Binder substitutions at the surface of an isoprenyl transferase

The target is an isoprenyl transferase from the Parcubacteria group, possibly one domain of the protein: MTIPQHVAIIMDGNRRWAQAHGLPLAEGYRRGIEAFKNAIPAAIQRNIPVATFWGFSTENWRRSATELNTLFSLFRRAIRESVNWLNQHQARLVISGRLHDFPDDLRRAAEQVMAATQSNTAMVANLALSYGGREEIQHVVKRIAHETKGDERAVEAINEETIGRYLYTSGLPDVDLLIRTGGEKRLSGFLPWQAAYAELYFTDALWPDFDTQELDRALADFSQRKRNFGT

The starting design is a 75-residue helical minibinder: MLTTKEKAEKANEFYNYYRFKKGMSSIDALWAAYDRAKEEFGNLSEVENVLFRVFDYAEEGDTAALNELFDEYAQ

Predicted starting complex, target first:
Amino acid sequence: MTIPQHVAIIMDGNRRWAQAHGLPLAEGYRRGIEAFKNAIPAAIQRNIPVATFWGFSTENWRRSATELNTLFSLFRRAIRESVNWLNQHQARLVISGRLHDFPDDLRRAAEQVMAATQSNTAMVANLALSYGGREEIQHVVKRIAHETKGDERAVEAINEETIGRYLYTSGLPDVDLLIRTGGEKRLSGFLPWQAAYAELYFTDALWPDFDTQELDRALADFSQRKRNFGT
Amino acid sequence: MLTTKEKAEKANEFYNYYRFKKGMSSIDALWAAYDRAKEEFGNLSEVENVLFRVFDYAEEGDTAALNELFDEYAQ
Repeated sequence: MTIPQHVAIIMDGNRRWAQAHGLPLAEGYRRGIEAFKNAIPAAIQRNIPVATFWGFSTENWRRSATELNTLFSLFRRAIRESVNWLNQHQARLVISGRLHDFPDDLRRAAEQVMAATQSNTAMVANLALSYGGREEIQHVVKRIAHETKGDERAVEAINEETIGRYLYTSGLPDVDLLIRTGGEKRLSGFLPWQAAYAELYFTDALWPDFDTQELDRALADFSQRKRNFGT
Repeated sequence: MLTTKEKAEKANEFYNYYRFKKGMSSIDALWAAYDRAKEEFGNLSEVENVLFRVFDYAEEGDTAALNELFDEYAQ
């Protein structure tokens, strides 16, 4: 079975899950965090070396103050309590996106978890926070323009490898498999550069209902596609 | 029946009980207090933000912010 080196997941459907069950939004987020926590050891057990999860988009800043306060309360607590759990599974936490957009206490807690897990070797768990793919490209362009200012040779040397070094995901391989839960069949700006050649797997399952059987279905589909092209 | 202030005050008591008296982790205490508020207050949709603010201030030990929040709803 062909194993993807980098799986990316759009964790969609928490709000709809709560609405479908007649529950407050907080319950959907509660279940979504549990599904996220279960997905990491499931990916490790399947020998996936890198997994990226879209936890908070740049568009999510438009949510109500009530919803944002709920999310940030849950993020603070999940991040603060994650070191022991991540270390137990040997998962290394990295973060992609505009982490500085968050309250300082949340940002510092996230930085502390990244430092505390940096030596873990079973998997890189990359959490995309305040992430949008178009903003990432804009960020890359600004950095390259600044660093090559007045250096025509540096400008002429820009290539795909150059761009890769300035991405939030620098040092991670491109995405092999992108999974989106929740029924929508679009990327919504998630990892447009990194996932340009990824196999895309869309499921109607809402993120709180995403389990190891859902993961195994996506992996079997990926393996079948690669087997048909690999030999 | 209960005012928003009274709900906030009770939520603080619930969180402190689970977090500090029972010794539950921060996130487990949050959900235990939330679940108890849901049982005692009913529909939480309109006060959810208030409850989560209470839980955060209680975790931080920010008594001044708690008192300010209670006064905000003292109508």

The site on the target comprises a loop from Gly22 to Pro24, helical residues from Leu25 to Ile33, and a second helical stretch from Thr66 to Glu81. All structures and binding effects described here are computed, not measured. Each mutant is compared with the parent sequence, meaning the best design up to that point.

What does Asn67Gln do? Binder Asn67, in helix 4, has no steady contact with the target. Computed binding goes up sharply, and the mutant becomes the parent sequence. Gln67 makes no steady contact either, although binder Asn43 gains a hydrogen bond to the backbone of target Gly22. Any effect is presumably indirect, and the contacts do not explain its size.

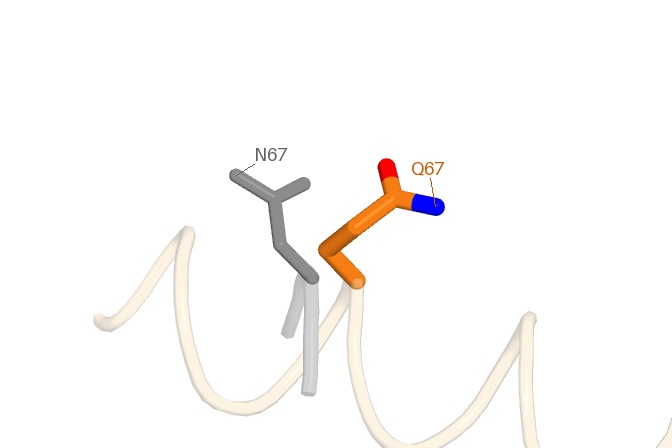
Asn67Gln, with no target residue near enough to draw; close-ups show old side chains in gray, new ones in orange and target residues in blue. Here and below, any dashes link polar atoms that lie close in one sampled model; a bond that most other predictions lack is treated as absent in the text.

How does Phe52Val fare? Binder Phe52, in helix 3, rests against target Ala26, Thr70 and Leu74. The substitution is predicted to be strongly deleterious, with no reliable bound arrangement. Valine is hydrophobic but probably too short to span both helical stretches of the site.

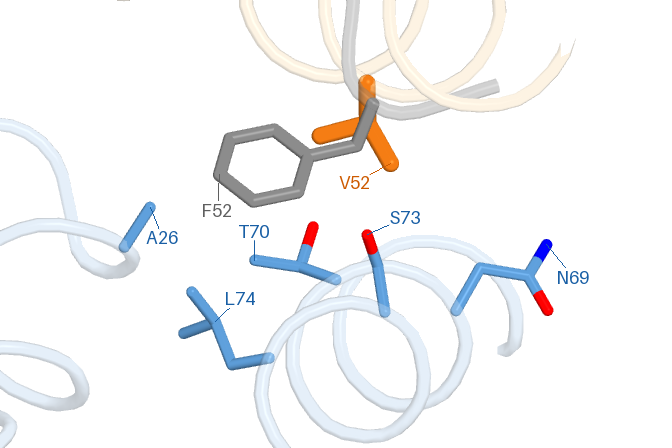
Phe52Val beside target Ala26, Thr70 and Leu74.

What about Ser26Tyr together with Phe52Leu? Binder Ser26, in helix 2, hydrogen-bonds to target Arg77 and makes backbone hydrogen bonds with Arg77 and Glu81, while Phe52 covers the patch just described. The mutant comes out far behind in the prediction, and its placement is uncertain. Tyrosine may crowd a close polar contact, or leucine may fit the patch poorly; the two effects cannot be separated.

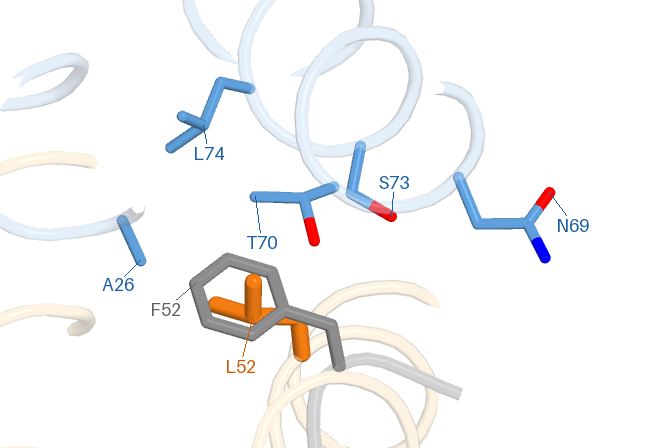
Phe52Leu near target Ala26, Thr70 and Leu74.

What follows from Glu48Gln? Binder Glu48, in helix 3, lies against target Pro24 and Ala26 and hydrogen-bonds to the backbone of Leu25 and Ala26. The change is computed to be highly unfavorable, leaving no dependable complex. These target residues begin a helix, where exposed backbone NH groups suit a negative charge. Glutamine keeps the shape but likely caps that helix less well.

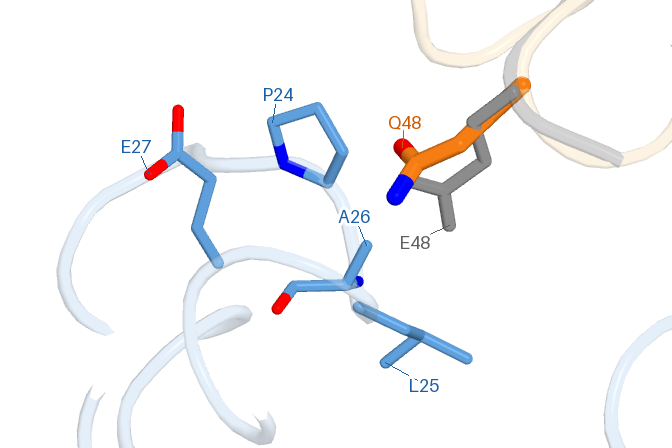
Glu48Gln laid onto the parent's pose, with target Pro24, Leu25 and Ala26.

What is the effect of Tyr34Leu? Binder Tyr34, in helix 2, contacts target Ala26 and Glu27. Computed binding drops steeply, and the model cannot place the binder with confidence. Leucine lacks both the reach and the flat face of tyrosine, so it may leave this surface poorly covered.

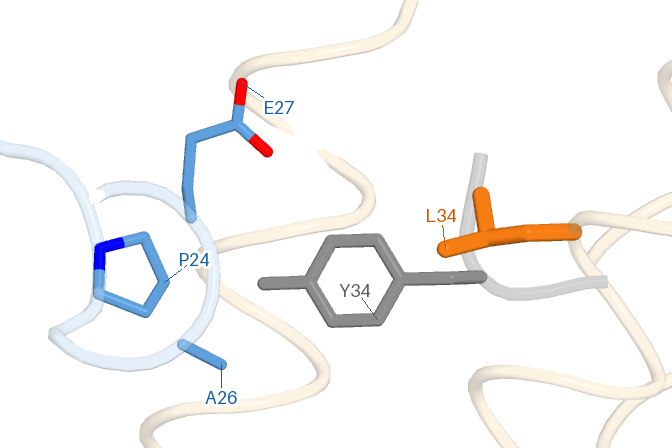
Tyr34Leu next to target Pro24, Ala26 and Glu27.

How do Tyr15Trp and Glu48Val act together? Binder Tyr15, in helix 1, leans on target Arg77 and hydrogen-bonds to it, while Glu48 meets the backbone of target Leu25 and Ala26. This mutant is far inferior by the score and has no settled binding mode. Valine's side chain cannot accept hydrogen bonds, which could be reason enough, so tryptophan's share is unknown.

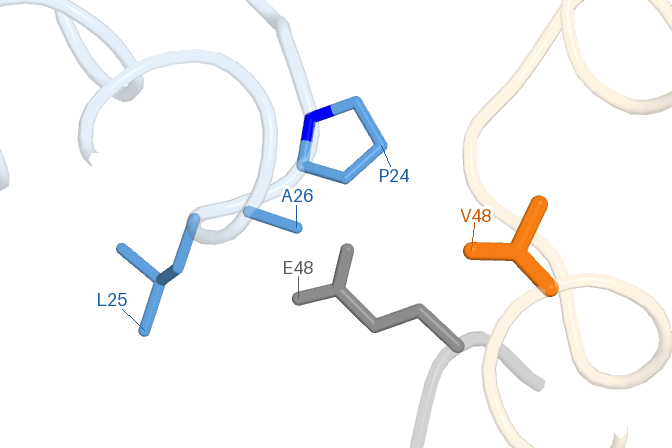
Glu48Val overlaid on the parent's pose, near target Pro24, Leu25 and Ala26.

What happens with Leu44Tyr and Glu48Lys? Binder Leu44, in a loop, only grazes target Pro24, beside the backbone that Glu48 binds. The pair is predicted to be very deleterious, and no convincing complex emerges. Lysine brings a positive charge to a helix end expected to prefer a negative one; the tyrosine cannot be judged separately.

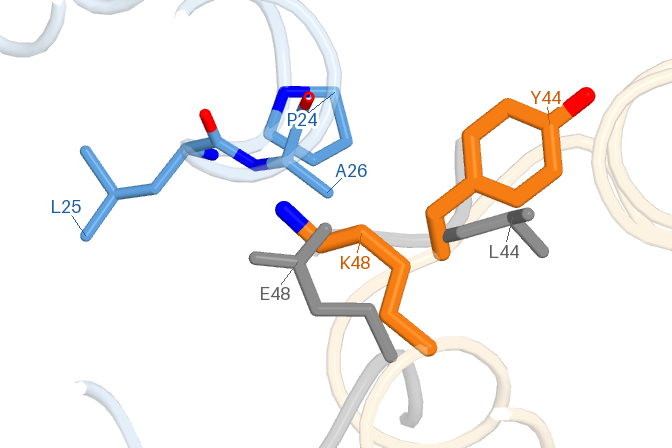
Leu44Tyr and Glu48Lys in the parent's pose, with target Pro24, Leu25 and Ala26.

And Glu48Arg on its own? It replaces the binder carboxylate that hydrogen-bonds to target Leu25 and Ala26. Computed binding goes down a long way, with no trustworthy placement. Arginine donates hydrogen bonds where an acceptor seems needed, in keeping with the other substitutions here.

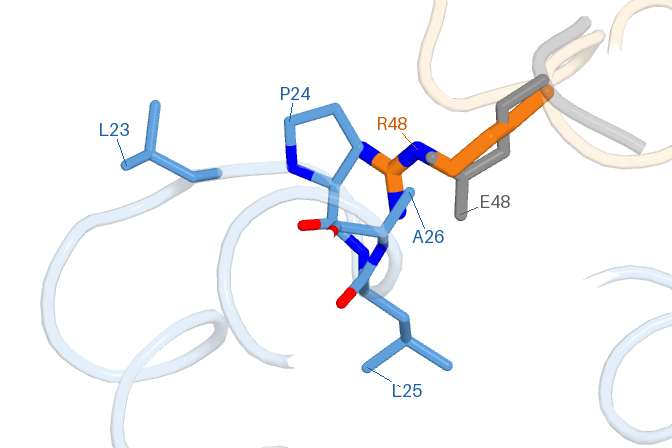
Glu48Arg laid onto the parent's pose, by target Leu23 through Ala26.

What does Asn49Gly bring? Binder Asn49, in helix 3, sits against target Thr66. The substitution is predicted to be beneficial and is carried forward. Gly49 only brushes Thr66 and Thr70. Removing the side chain may relieve crowding or spare a polar group from partial burial, though the contacts establish neither.

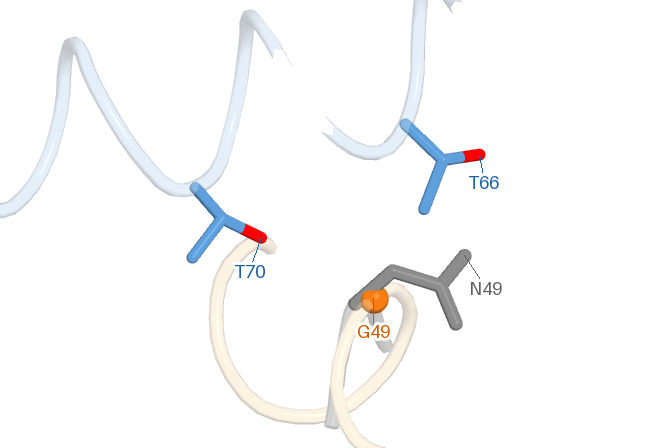
Asn49Gly opposite target Thr66 and Thr70.

How does the pairing of Phe55His and Asp56Asn turn out? In binder helix 3, Phe55 makes a backbone hydrogen bond with target Arg77, while Asp56 forms salt bridges with Arg76 and Arg77 and a hydrogen bond with Ser73. The mutant falls far behind in the prediction and finds no clear docking position. Losing the negative charge beside two arginines is a plausible cause, though histidine may also disturb local packing.

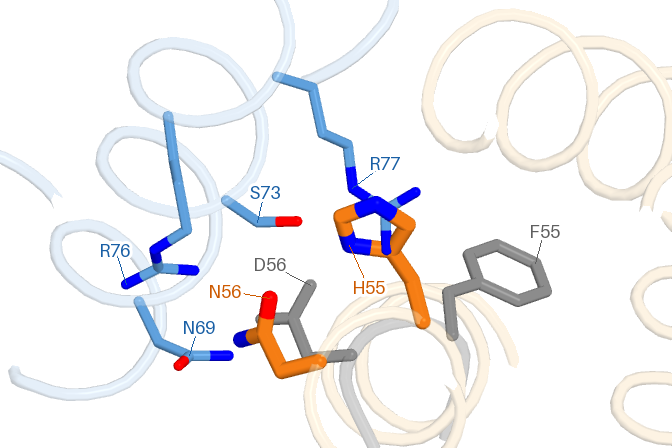
Phe55His and Asp56Asn overlaid on the parent's pose, with target Ser73, Arg76 and Arg77.

What comes of Ile27Phe with Lys38Ser? In binder helix 2, Ile27 touches target Arg77 and Glu81, with a backbone hydrogen bond to the latter, and Lys38 forms a salt bridge with target Glu27. The combination is computed to be favorable and becomes the parent sequence. Phe27 keeps the backbone bond and lies against Arg77 and Ala78, Ser38 has no steady contact, and binder Asn43 now rests on target Pro24. The ring may cover the target helix better, but neither substitution can be credited alone. The salt bridge appears dispensable in this combination.

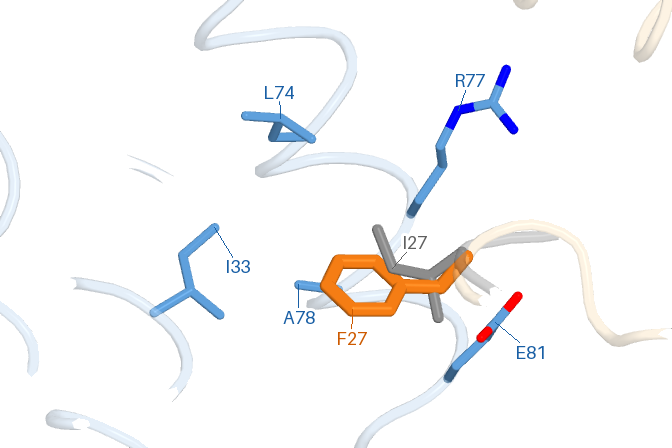
Ile27Phe among target Leu74, Arg77, Ala78 and Glu81.

Where do Phe52Asp and Phe55Leu lead? Binder Phe52 contacts target Ala26, Thr70 and Leu74, and Phe55 has its backbone bond with Arg77. By the score the mutant is much inferior, and its position on the target is unresolved. Burying aspartate against a largely nonpolar patch is probably costly, and leucine's contribution is not isolated.

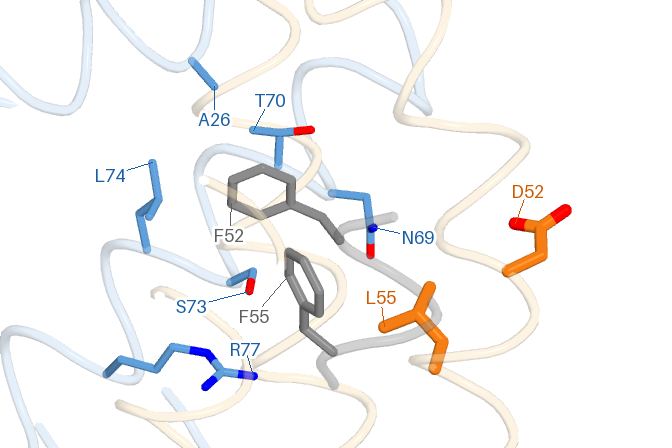
Phe52Asp and Phe55Leu in the parent's pose, near target Ala26, Thr70, Leu74 and Arg77.

What about Trp31Tyr plus Glu48Ile? Binder Trp31, in helix 2, nestles against target Ala26, Arg30 and Leu74, while Glu48 bonds to the backbone of Leu25 and Ala26. The pair is computed to be strongly unfavorable, without a reliable complex. Tyrosine offers less surface than tryptophan, but the loss of Glu48 could account for the result by itself.

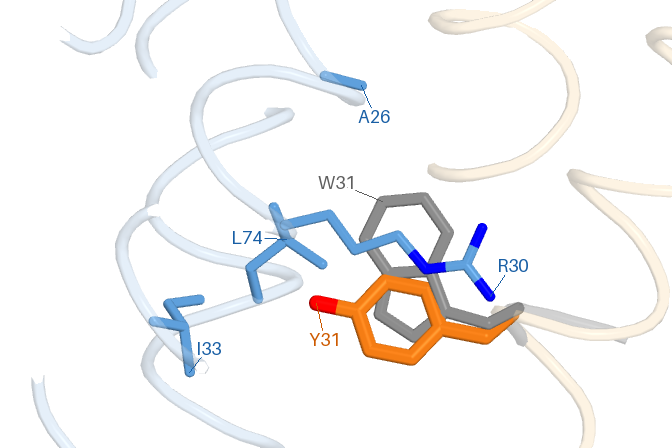
Trp31Tyr laid onto the parent's pose, with target Ala26, Arg30 and Leu74.

How does Phe52Ala compare? It removes the binder ring that lies across target Ala26, Thr70 and Leu74. Computed binding goes down heavily, and the docking is uncertain. As with valine, a small side chain likely leaves a gap in the middle of the interface.

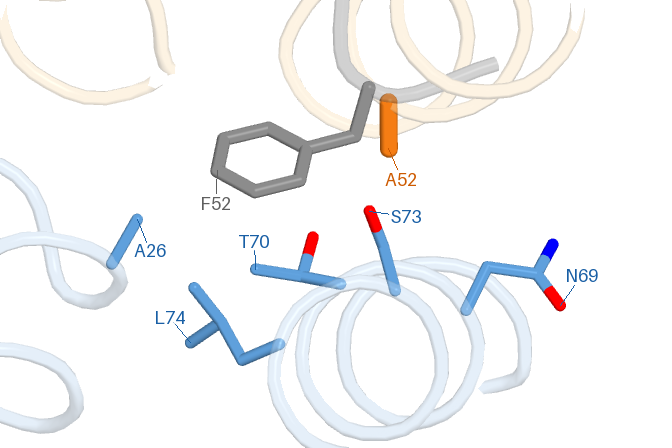
Phe52Ala facing target Ala26, Thr70 and Leu74.

What do Phe52Lys and Glu59Tyr do? Both lie in binder helix 3, where Phe52 occupies the same patch and Glu59 makes only glancing contact with target Arg77. The mutant comes out far behind in the prediction, with no dependable placement. A flexible, charged lysine is probably a poor replacement for the ring, and the tyrosine's own effect remains unknown.

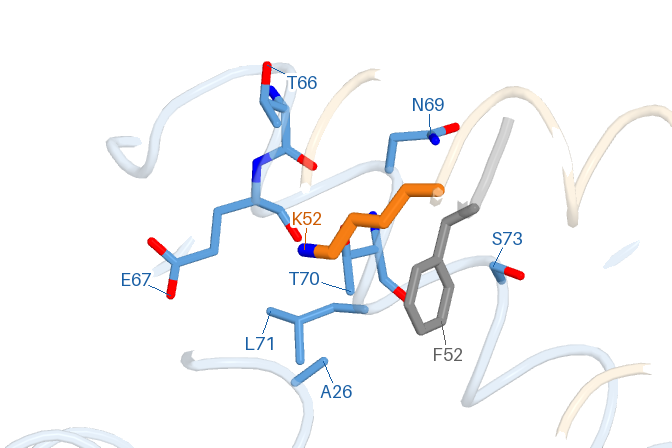
Phe52Lys overlaid on the parent's pose, near target Ala26, Thr70 and Ser73.

The best design overall carries Ile27Phe, Lys38Ser, Asn49Gly and Asn67Gln. It is far superior to the start by the score, and its interface is predicted with confidence: MLTTKEKAEKANEFYNYYRFKKGMSSFDALWAAYDRASEEFGNLSEVEGVLFRVFDYAEEGDTAALQELFDEYAQ

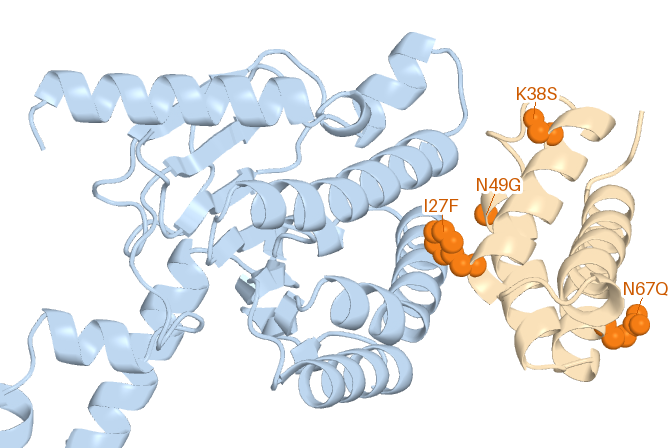
The final complex, with the target in pale blue, the binder in pale orange and side chains that differ from the start as orange spheres.

What does this target want from a binder? The predictions most clearly favor three binder residues: Glu48, offering a carboxylate to the backbone of target Leu25 and Ala26; Phe52, spreading a large nonpolar ring over Ala26, Thr70 and Leu74; and Tyr34, covering Ala26 and Glu27.

The best model also surrounds target Arg77 with binder Tyr15, Ser26, Phe27, Leu30 and the acidic Asp56, and sets binder Trp31 against target Arg30 and Leu74. These are worth keeping, although none is tested alone. Glycine is favored at binder position 49 and glutamine at 67, away from the interface. The predictions argue against neutral or positive side chains at 48, small or charged ones at 52, and leucine at 34.